Mutations in a nanobody modelled against the lipoprotein Pal

The target was peptidoglycan-associated lipoprotein Pal from an FCB group bacterium, or possibly one domain of it: MAEEEARLAAEAEALHQEMMSLTTIYFDYDRSDVREDQHSVMDENARKLREYQPEDRVVVEGHTDERGTIEYNLALGERRAEAVKAYLVDAGVAEDRIDTVSYGEERQSVTGSDESALAQNRRVELKRQ

The starting nanobody was: QVQLQESGGGLVQPGGSLRLSCAASGTIYGLYFMGWYRQAPGKERELVASITPAGTINYAESVEGRFTISRDNVKNTLYLQMNSLKPEDTAMYYCRDFMTNSWGQGTQVTVSS

A model of the two together, with the target as the first chain:
Amino acid sequence: MAEEEARLAAEAEALHQEMMSLTTIYFDYDRSDVREDQHSVMDENARKLREYQPEDRVVVEGHTDERGTIEYNLALGERRAEAVKAYLVDAGVAEDRIDTVSYGEERQSVTGSDESALAQNRRVELKRQ
Amino acid sequence: QVQLQESGGGLVQPGGSLRLSCAASGTIYGLYFMGWYRQAPGKERELVASITPAGTINYAESVEGRFTISRDNVKNTLYLQMNSLKPEDTAMYYCRDFMTNSWGQGTQVTVSS
């Protein structure tokens, strides 16, 4: 039983970490709509939020690449975060669980000015609290 | 946050039966990956039954054939049906949620001749 208990605990920990993990969403330049190719990721995020720890809160963080002014990008990040929140609410996640915040261009994930780097920074991150 | 509350313990004669319940507040994953433990005085706590999300059930050799673990996902409740009870089954019984490593406060089972 000691080996079985250790295996069960390890399997449970791995599943716990998977269900706590939420996947980042990416956006087109200067857009705040959730792209169709992101819908399957968003549906899985919503499923995890509905099915595991359903009373815990989540922060939806909006981010942009570096192009544009700081003030413009704060607003764009907020629109992206709100679009993701709206998607989650439509998918059955309680609205009062969801907080939005925008960091605009001030929290870049990847440094660089090529399209690959810029695209990785046009994002919304979801963080369980 | 998952909270677990055991009930159904008590005093029973050898050969008798009890059904323990573990009520959970929280998610269905809190009930999917669950176990029943027991701790007799002066002994270490031991796993007696477990159930996984896939429905795989395991029993300690000392209780196999006598104890049955089951769950009711509508009521968010885990059960331990205990038949053919013996004095050595006397212990405090706990349920555990492996996903969050949460424990109940326990329910006493006493098998006395």

The site lay mostly on Pal's helices, where Leu8, Ala12, Leu15 and Met19 offered a hydrophobic surface among acidic residues, including Glu4, Glu5, Glu11, Glu18, Glu44 and Glu51. A loop added Tyr52, Pro54 and Glu55. Numbering is sequential along each chain and follows no antibody scheme. All structures and binding effects were computed rather than measured, and may be mistaken.

1. The first mutant combined Tyr29Ser, Pro53Ser and Thr56Ile. In CDR1, Tyr29 had rested on Pal Tyr52; in CDR2, Pro53 had grazed Pal Leu15 and Thr56 had no lasting contact. The predicted change in binding was essentially none. Ser29 still met Pal Tyr52, while the pose shifted, bringing binder Tyr32 against Pal Met19 and Glu51. Lost packing on Pal Pro54 and Glu5 may have offset those gains.

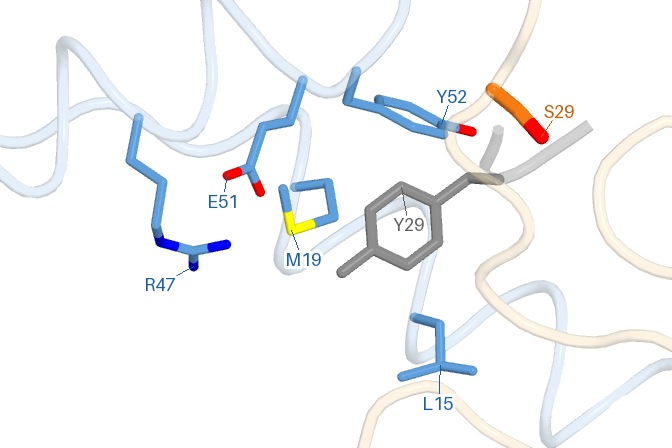
Tyr29Ser, with the old side chain gray, the new one orange, and Pal Leu15, Met19, Arg47, Glu51 and Tyr52 blue. Only one of the repeated predictions is pictured each time, with dashes for its possible hydrogen bonds; the description keeps to bonds found in a majority of the models.

2. Gly30Ser, Asn58Ala and Met99Ile came together. Gly30 in CDR1 had no regular partner, Asn58 in CDR2 had hydrogen-bonded to Pal Glu4, and Met99 in CDR3 had nestled among Pal Ala12, Leu15, His16 and Tyr52. After these mutations, the binder was expected to bind far more loosely. No reliable pose emerged. Branched isoleucine may fit poorly where flexible methionine lay, though that mutation was not isolated.

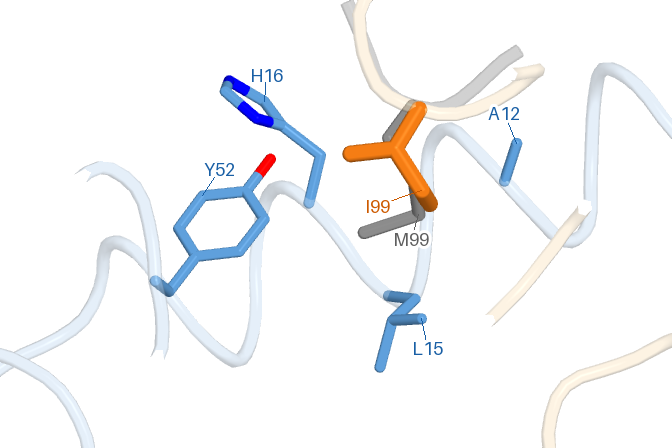
Met99Ile with Pal Ala12, Leu15, His16 and Tyr52.

3. Tyr29Glu, Phe33Trp and Asn58Lys changed residues that had touched, respectively, Pal Tyr52, the Leu8, Glu11 and Ala12 patch, and Glu4. So mutated, the nanobody was predicted to bind much less strongly. It could not be placed with confidence, so crowding by tryptophan and repulsion of glutamate by the acidic surface were only possible explanations.

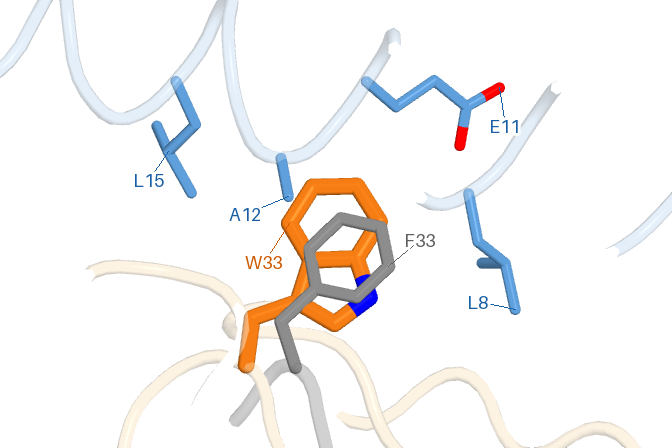
Phe33Trp with Pal Leu8, Glu11, Ala12 and Leu15.

4. Pro53Asp replaced the CDR2 proline that had brushed Pal Leu15. Following this mutation, modelled binding was about as strong as before. Asp53 packed against that leucine, and a shifted pose brought binder Tyr32 onto Pal Met19 and Tyr52, while framework Tyr37 lost its packing on Pal Glu5. The trade seemed even, and the starting design remained the parent sequence.

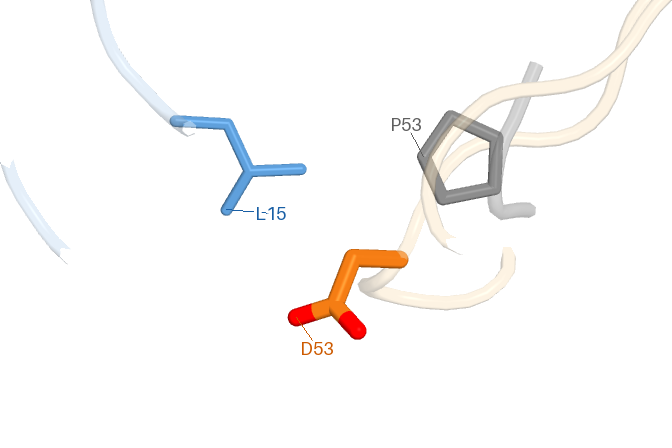
Pro53Asp with Pal Leu15.

5. Phe33Val shrank the CDR1 side chain that had covered Pal Leu8, Glu11 and Ala12. Predicted binding moved upward, and this mutant became the parent sequence. Val33 kept Pal Leu8 and Ala12, while binder Tyr29, Tyr32 and Leu47 gained contacts with Pal Pro54, Leu15 and Glu4, respectively. The smaller residue perhaps let this particular set of neighbours settle closer.

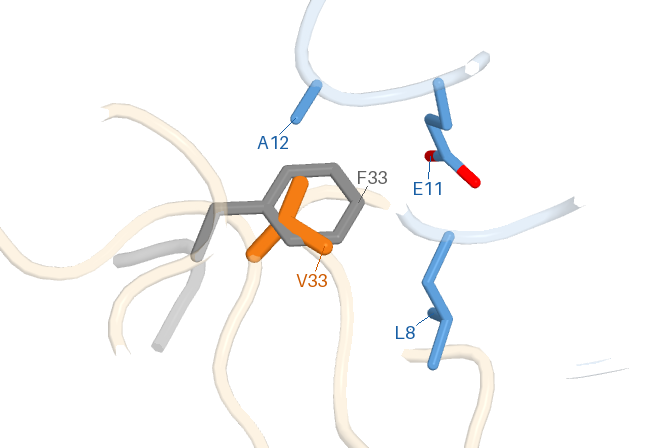
Phe33Val with Pal Leu8, Glu11 and Ala12.

6. Phe98Ile removed a CDR3 ring that had lain across Pal Glu5, Leu8 and Ala9. Afterwards, the binder was expected to hold more loosely. Of those partners Ile98 retained only Leu8, which framework Leu47 now also touched. A flat ring probably covered this stretch of helix better than a branched chain.

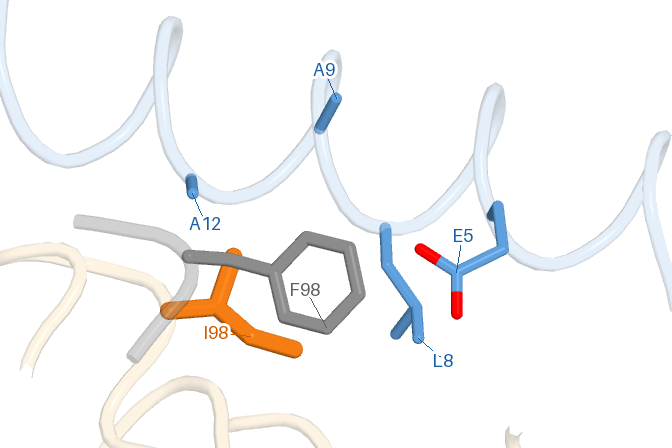
Phe98Ile with Pal Glu5, Leu8, Ala9 and Ala12.

7. Thr27His altered a CDR1 residue that had leaned on Pal Glu55. With this mutation, the nanobody was predicted to bind about as strongly, and the parent sequence stood. Histidine made the same contact, suggesting that its ring added little.

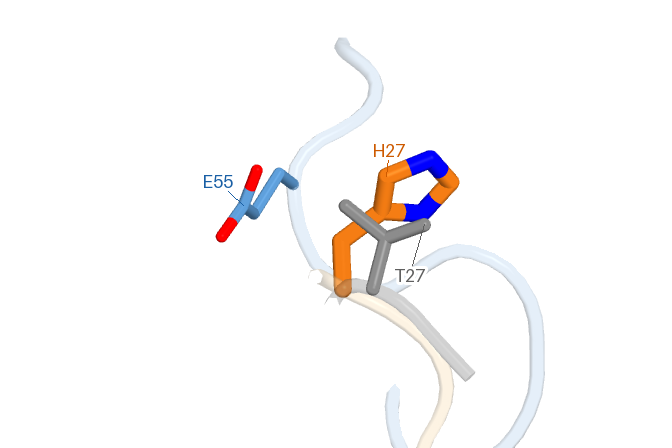
Thr27His with Pal Glu55.

8. Next came Tyr29Gly, Thr52Asn and Pro53Arg. Tyr29 had contacted Pal Glu51 and Pro54; in CDR2, Thr52 had met Pal Glu11, and Pro53 had skimmed Pal Glu11 and Leu15. Following these mutations, computed binding was stronger, and all three were kept. Asn52 added a hydrogen bond to Pal Glu11, Arg53 lay against Pal Leu15, and Gly29 made only glancing contact. The amide donor and the positive charge plausibly suited this acidic site, but neither was tested alone.

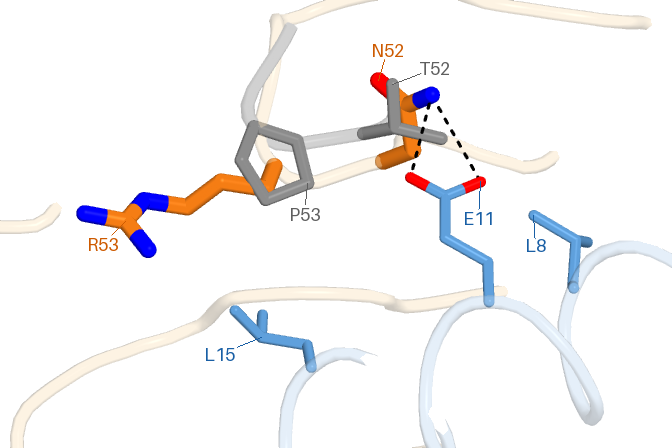
Pro53Arg and Thr52Asn with Pal Leu8, Glu11 and Leu15.

9. Tyr32Trp, Tyr59His and Phe98Trp changed one residue in each CDR. Tyr32 had sat on Pal Leu15 and Tyr52, Tyr59 had scarcely reached Pal Met1, and Phe98 had covered Pal Glu5, Leu8 and Ala9. The predicted direction was upward, and the trio entered the parent sequence. Trp32 additionally reached Pal Met19, and binder Thr27 gained packing on Pal Pro54 and Glu55. His59 remained marginal, while Pal Glu5 lost both its contact with binder position 98 and its salt bridge to binder Arg96. Wider hydrophobic coverage may have outweighed those losses.

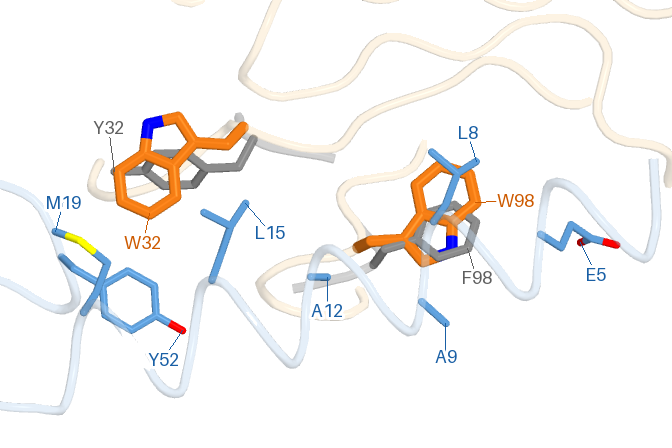
Phe98Trp and Tyr32Trp with Pal Glu5, Leu8, Ala9, Ala12, Leu15, Met19 and Tyr52.

10. Val33Phe restored the original ring where valine had been touching Pal Leu8, Glu11 and Ala12. After this reversion, the binder was expected to bind far more loosely. Phe33 exchanged Pal Leu8 for Leu15, binder Thr27 lost its packing on Pal Pro54 and hydrogen bond to Glu55, and binder Leu47 left Pal Glu4. With tryptophans at 32 and 98, another ring may have been too bulky.

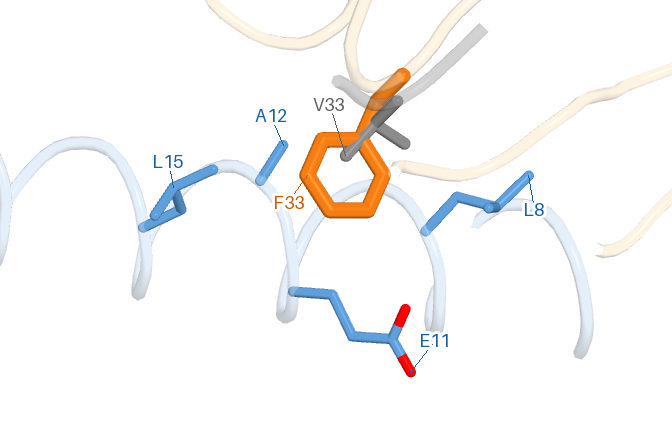
Val33Phe with Pal Leu8, Glu11, Ala12 and Leu15.

11. Trp32Leu trimmed the side chain that had spanned Pal Leu15, Met19 and Tyr52. Changed this way, the nanobody was predicted to bind far less strongly. There was no trustworthy pose to inspect, but leucine beside the small Val33 may have left the hydrophobic surface poorly covered.

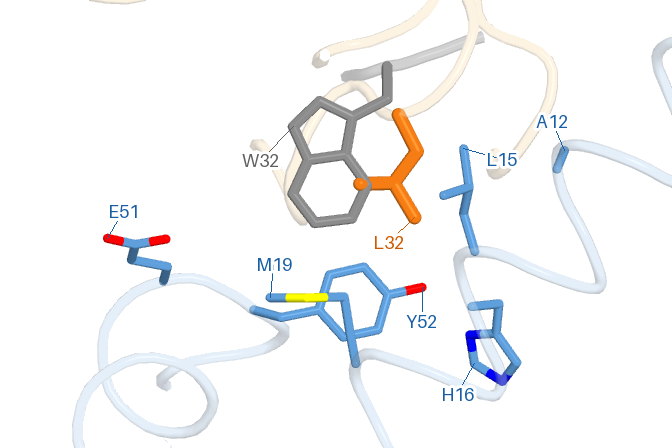
Trp32Leu with Pal Ala12, Leu15, His16, Met19, Glu51 and Tyr52.

12. Gly29Ser, Trp32Leu and Val33Phe all fell in CDR1. Gly29 had skimmed Pal Glu51 through Pro54, Trp32 had covered Pal Leu15, Met19 and Tyr52, and Val33 had met Pal Leu8, Glu11 and Ala12. Following these mutations, modelled binding was weaker. Ser29 touched Pal Tyr52, Leu32 met Pal Met19, Glu51 and Tyr52, and Phe33 kept valine's partners. Binder Arg53 gained Pal Met19 and salt bridges to Glu18 and Glu44, but binder Thr27 came off Pal's loop. The setback was smaller than with Trp32Leu or Val33Phe alone, suggesting that their sizes partly compensated.

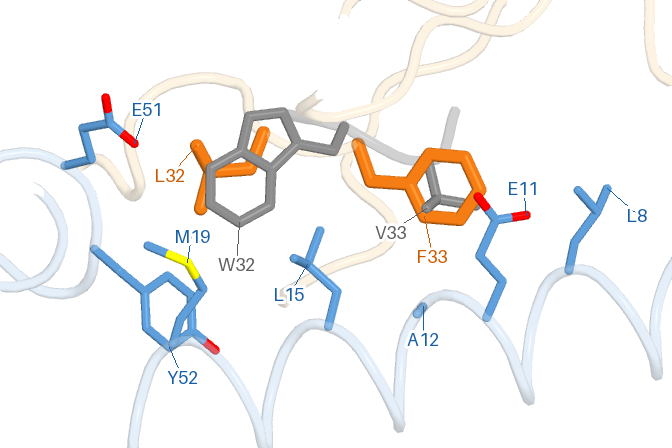
Trp32Leu and Val33Phe with Pal Leu8, Glu11, Ala12, Leu15, Met19, Glu51 and Tyr52.

13. Ser50Leu in CDR2 accompanied Arg96Leu and Met99His in CDR3. Ser50 had hydrogen-bonded to Pal Glu4 and touched Leu8, Arg96 had no persistent partner, and Met99 had contacted Pal Ala12, Leu15, His16 and Tyr52. Predicted binding went sharply downward. No dependable pose resulted; losing the serine hydroxyl or putting polar histidine in methionine's place could each have contributed.

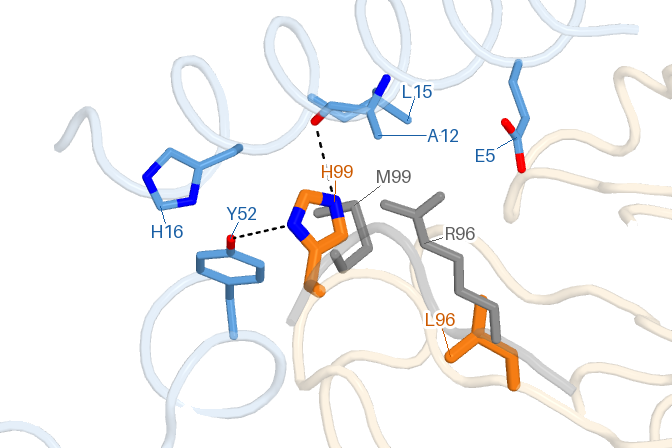
Met99His and Arg96Leu with Pal Glu5, Ala12, Leu15, His16 and Tyr52.

14. Trp98Ala removed the ring that had rested on Pal Leu8 and Ala9. After this mutation, much looser binding was expected. Ala98 only grazed Pal Ala12, and binder Ser50 lost its hydrogen bond to Pal Glu4. Like the isoleucine mutant, this suggested a need for a broad aromatic face here.

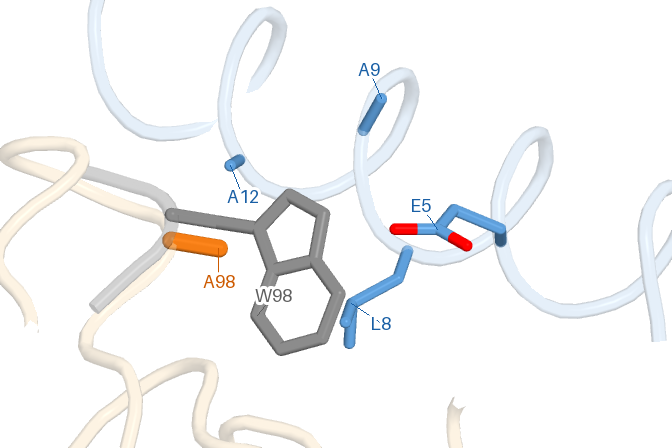
Trp98Ala with Pal Glu5, Leu8, Ala9 and Ala12.

15. Gly30Phe added a ring where glycine had lightly touched Pal Glu51 and Tyr52. With it, the nanobody was predicted to bind less strongly. Phe30 packed against Pal Glu51, but binder Thr27 lost Pal Pro54. CDR1 may have needed glycine's small size or backbone freedom.

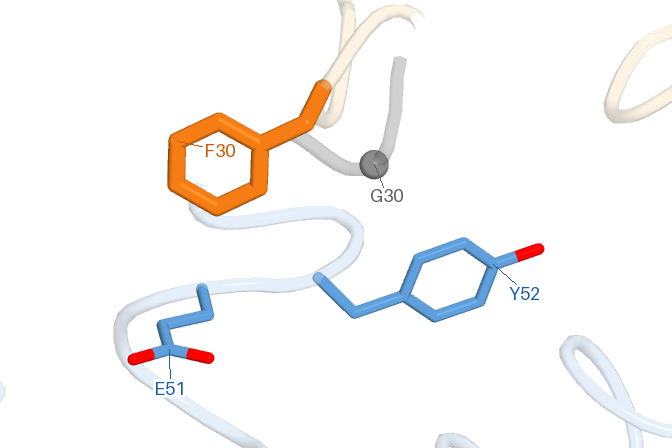
Gly30Phe with Pal Glu51 and Tyr52.

16. Gly29Arg, Ser50Thr and Arg96Tyr were combined. Gly29 had brushed Pal Glu51 through Pro54, Ser50 had engaged Pal Glu4 and Leu8, and Arg96 had no stable contact. Following these mutations, computed binding was weaker. Arg29 met Pal Gln53, Thr50 preserved serine's interactions, and Tyr96 found no partner. Binder Trp98 gained Pal Glu5, but binder Thr27, Leu47 and Ala60 lost Pal Pro54, Glu4 and Met1, respectively, which may explain the decline.

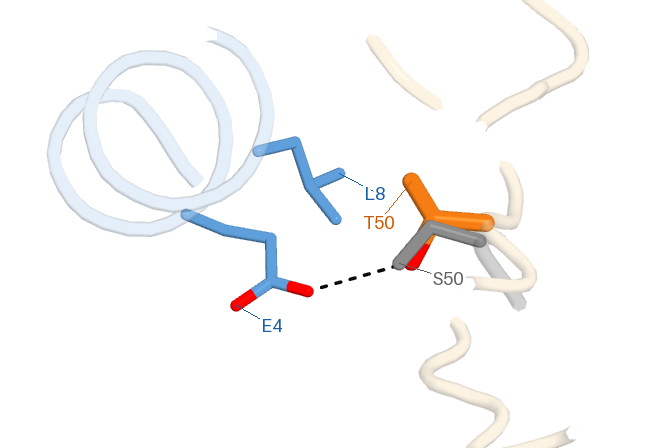
Ser50Thr with Pal Glu4 and Leu8.

17. Trp32Leu, Val33Phe and Trp98Phe were made together. Trp32 had spanned Pal Leu15, Met19 and Tyr52, Val33 had touched Pal Leu8, Glu11 and Ala12, and Trp98 had covered Pal Leu8 and Ala9. Predicted binding rose, and this mutant became the parent sequence. Leu32 met Pal Met19, Glu51 and Tyr52, Phe33 retained valine's partners, and Phe98 held Pal Leu8. Binder Arg53 gained Pal Met19 and a salt bridge to Glu44, and binder Arg96 again paired with Pal Glu5. Binder Thr27 lost its hydrogen bond to Pal Glu55, and Leu47 its packing on Pal Met1 and Glu5. Mutant 12 differed only in having Ser29 and Trp98, so the Leu32 and Phe33 pair apparently needed Gly29, Phe98 or both.

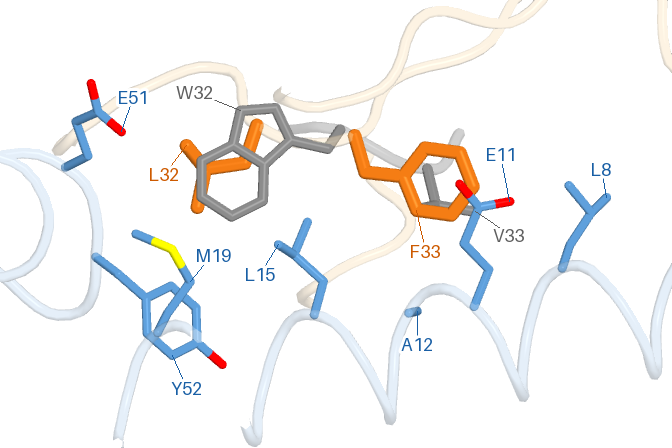
Trp32Leu and Val33Phe with Pal Leu8, Glu11, Ala12, Leu15, Met19, Glu51 and Tyr52.

Mutant 17 was the best overall, with predicted binding far stronger than at the start. Its net mutations were Tyr29Gly, Tyr32Leu, Thr52Asn, Pro53Arg and Tyr59His, giving: QVQLQESGGGLVQPGGSLRLSCAASGTIGGLLFMGWYRQAPGKERELVASINRAGTINHAESVEGRFTISRDNVKNTLYLQMNSLKPEDTAMYYCRDFMTNSWGQGTQVTVSS

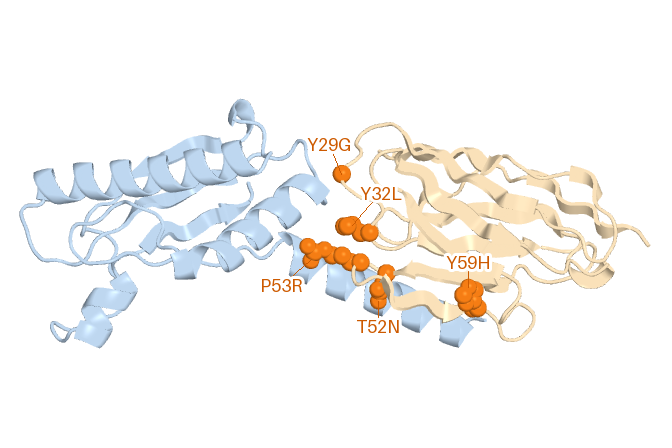
The final complex, with Pal pale blue, the nanobody pale orange, and side chains that differ from the start as orange spheres.

The predictions favored a hydrophobic centre built from binder positions 32, 33, 98 and 99: an aromatic ring at 98 against Pal Leu8, methionine at 99 among Pal Ala12, Leu15, His16 and Tyr52, and complementary sizes at 32 and 33. Tryptophan with valine did well at that pair, and leucine with phenylalanine did better when accompanied by Gly29 and Phe98.

Around that centre, they favored partners for Pal's glutamates: binder Asn52 for Glu11, Tyr37 and Arg96 for Glu5, and Arg53 for Glu18, Glu44 and Glu51, despite the nearby positive charge of Pal Arg47. In the best design, binder Gly30 formed a backbone hydrogen bond with Pal Glu51, and binder Thr27 rested on Pal Pro54 and Glu55. The predictions argued against losing the ring at 98, adding bulk at 30, or resizing 32 or 33 without regard to their neighbours. Replacing Met99 also looked risky, although it was only tried alongside other mutations.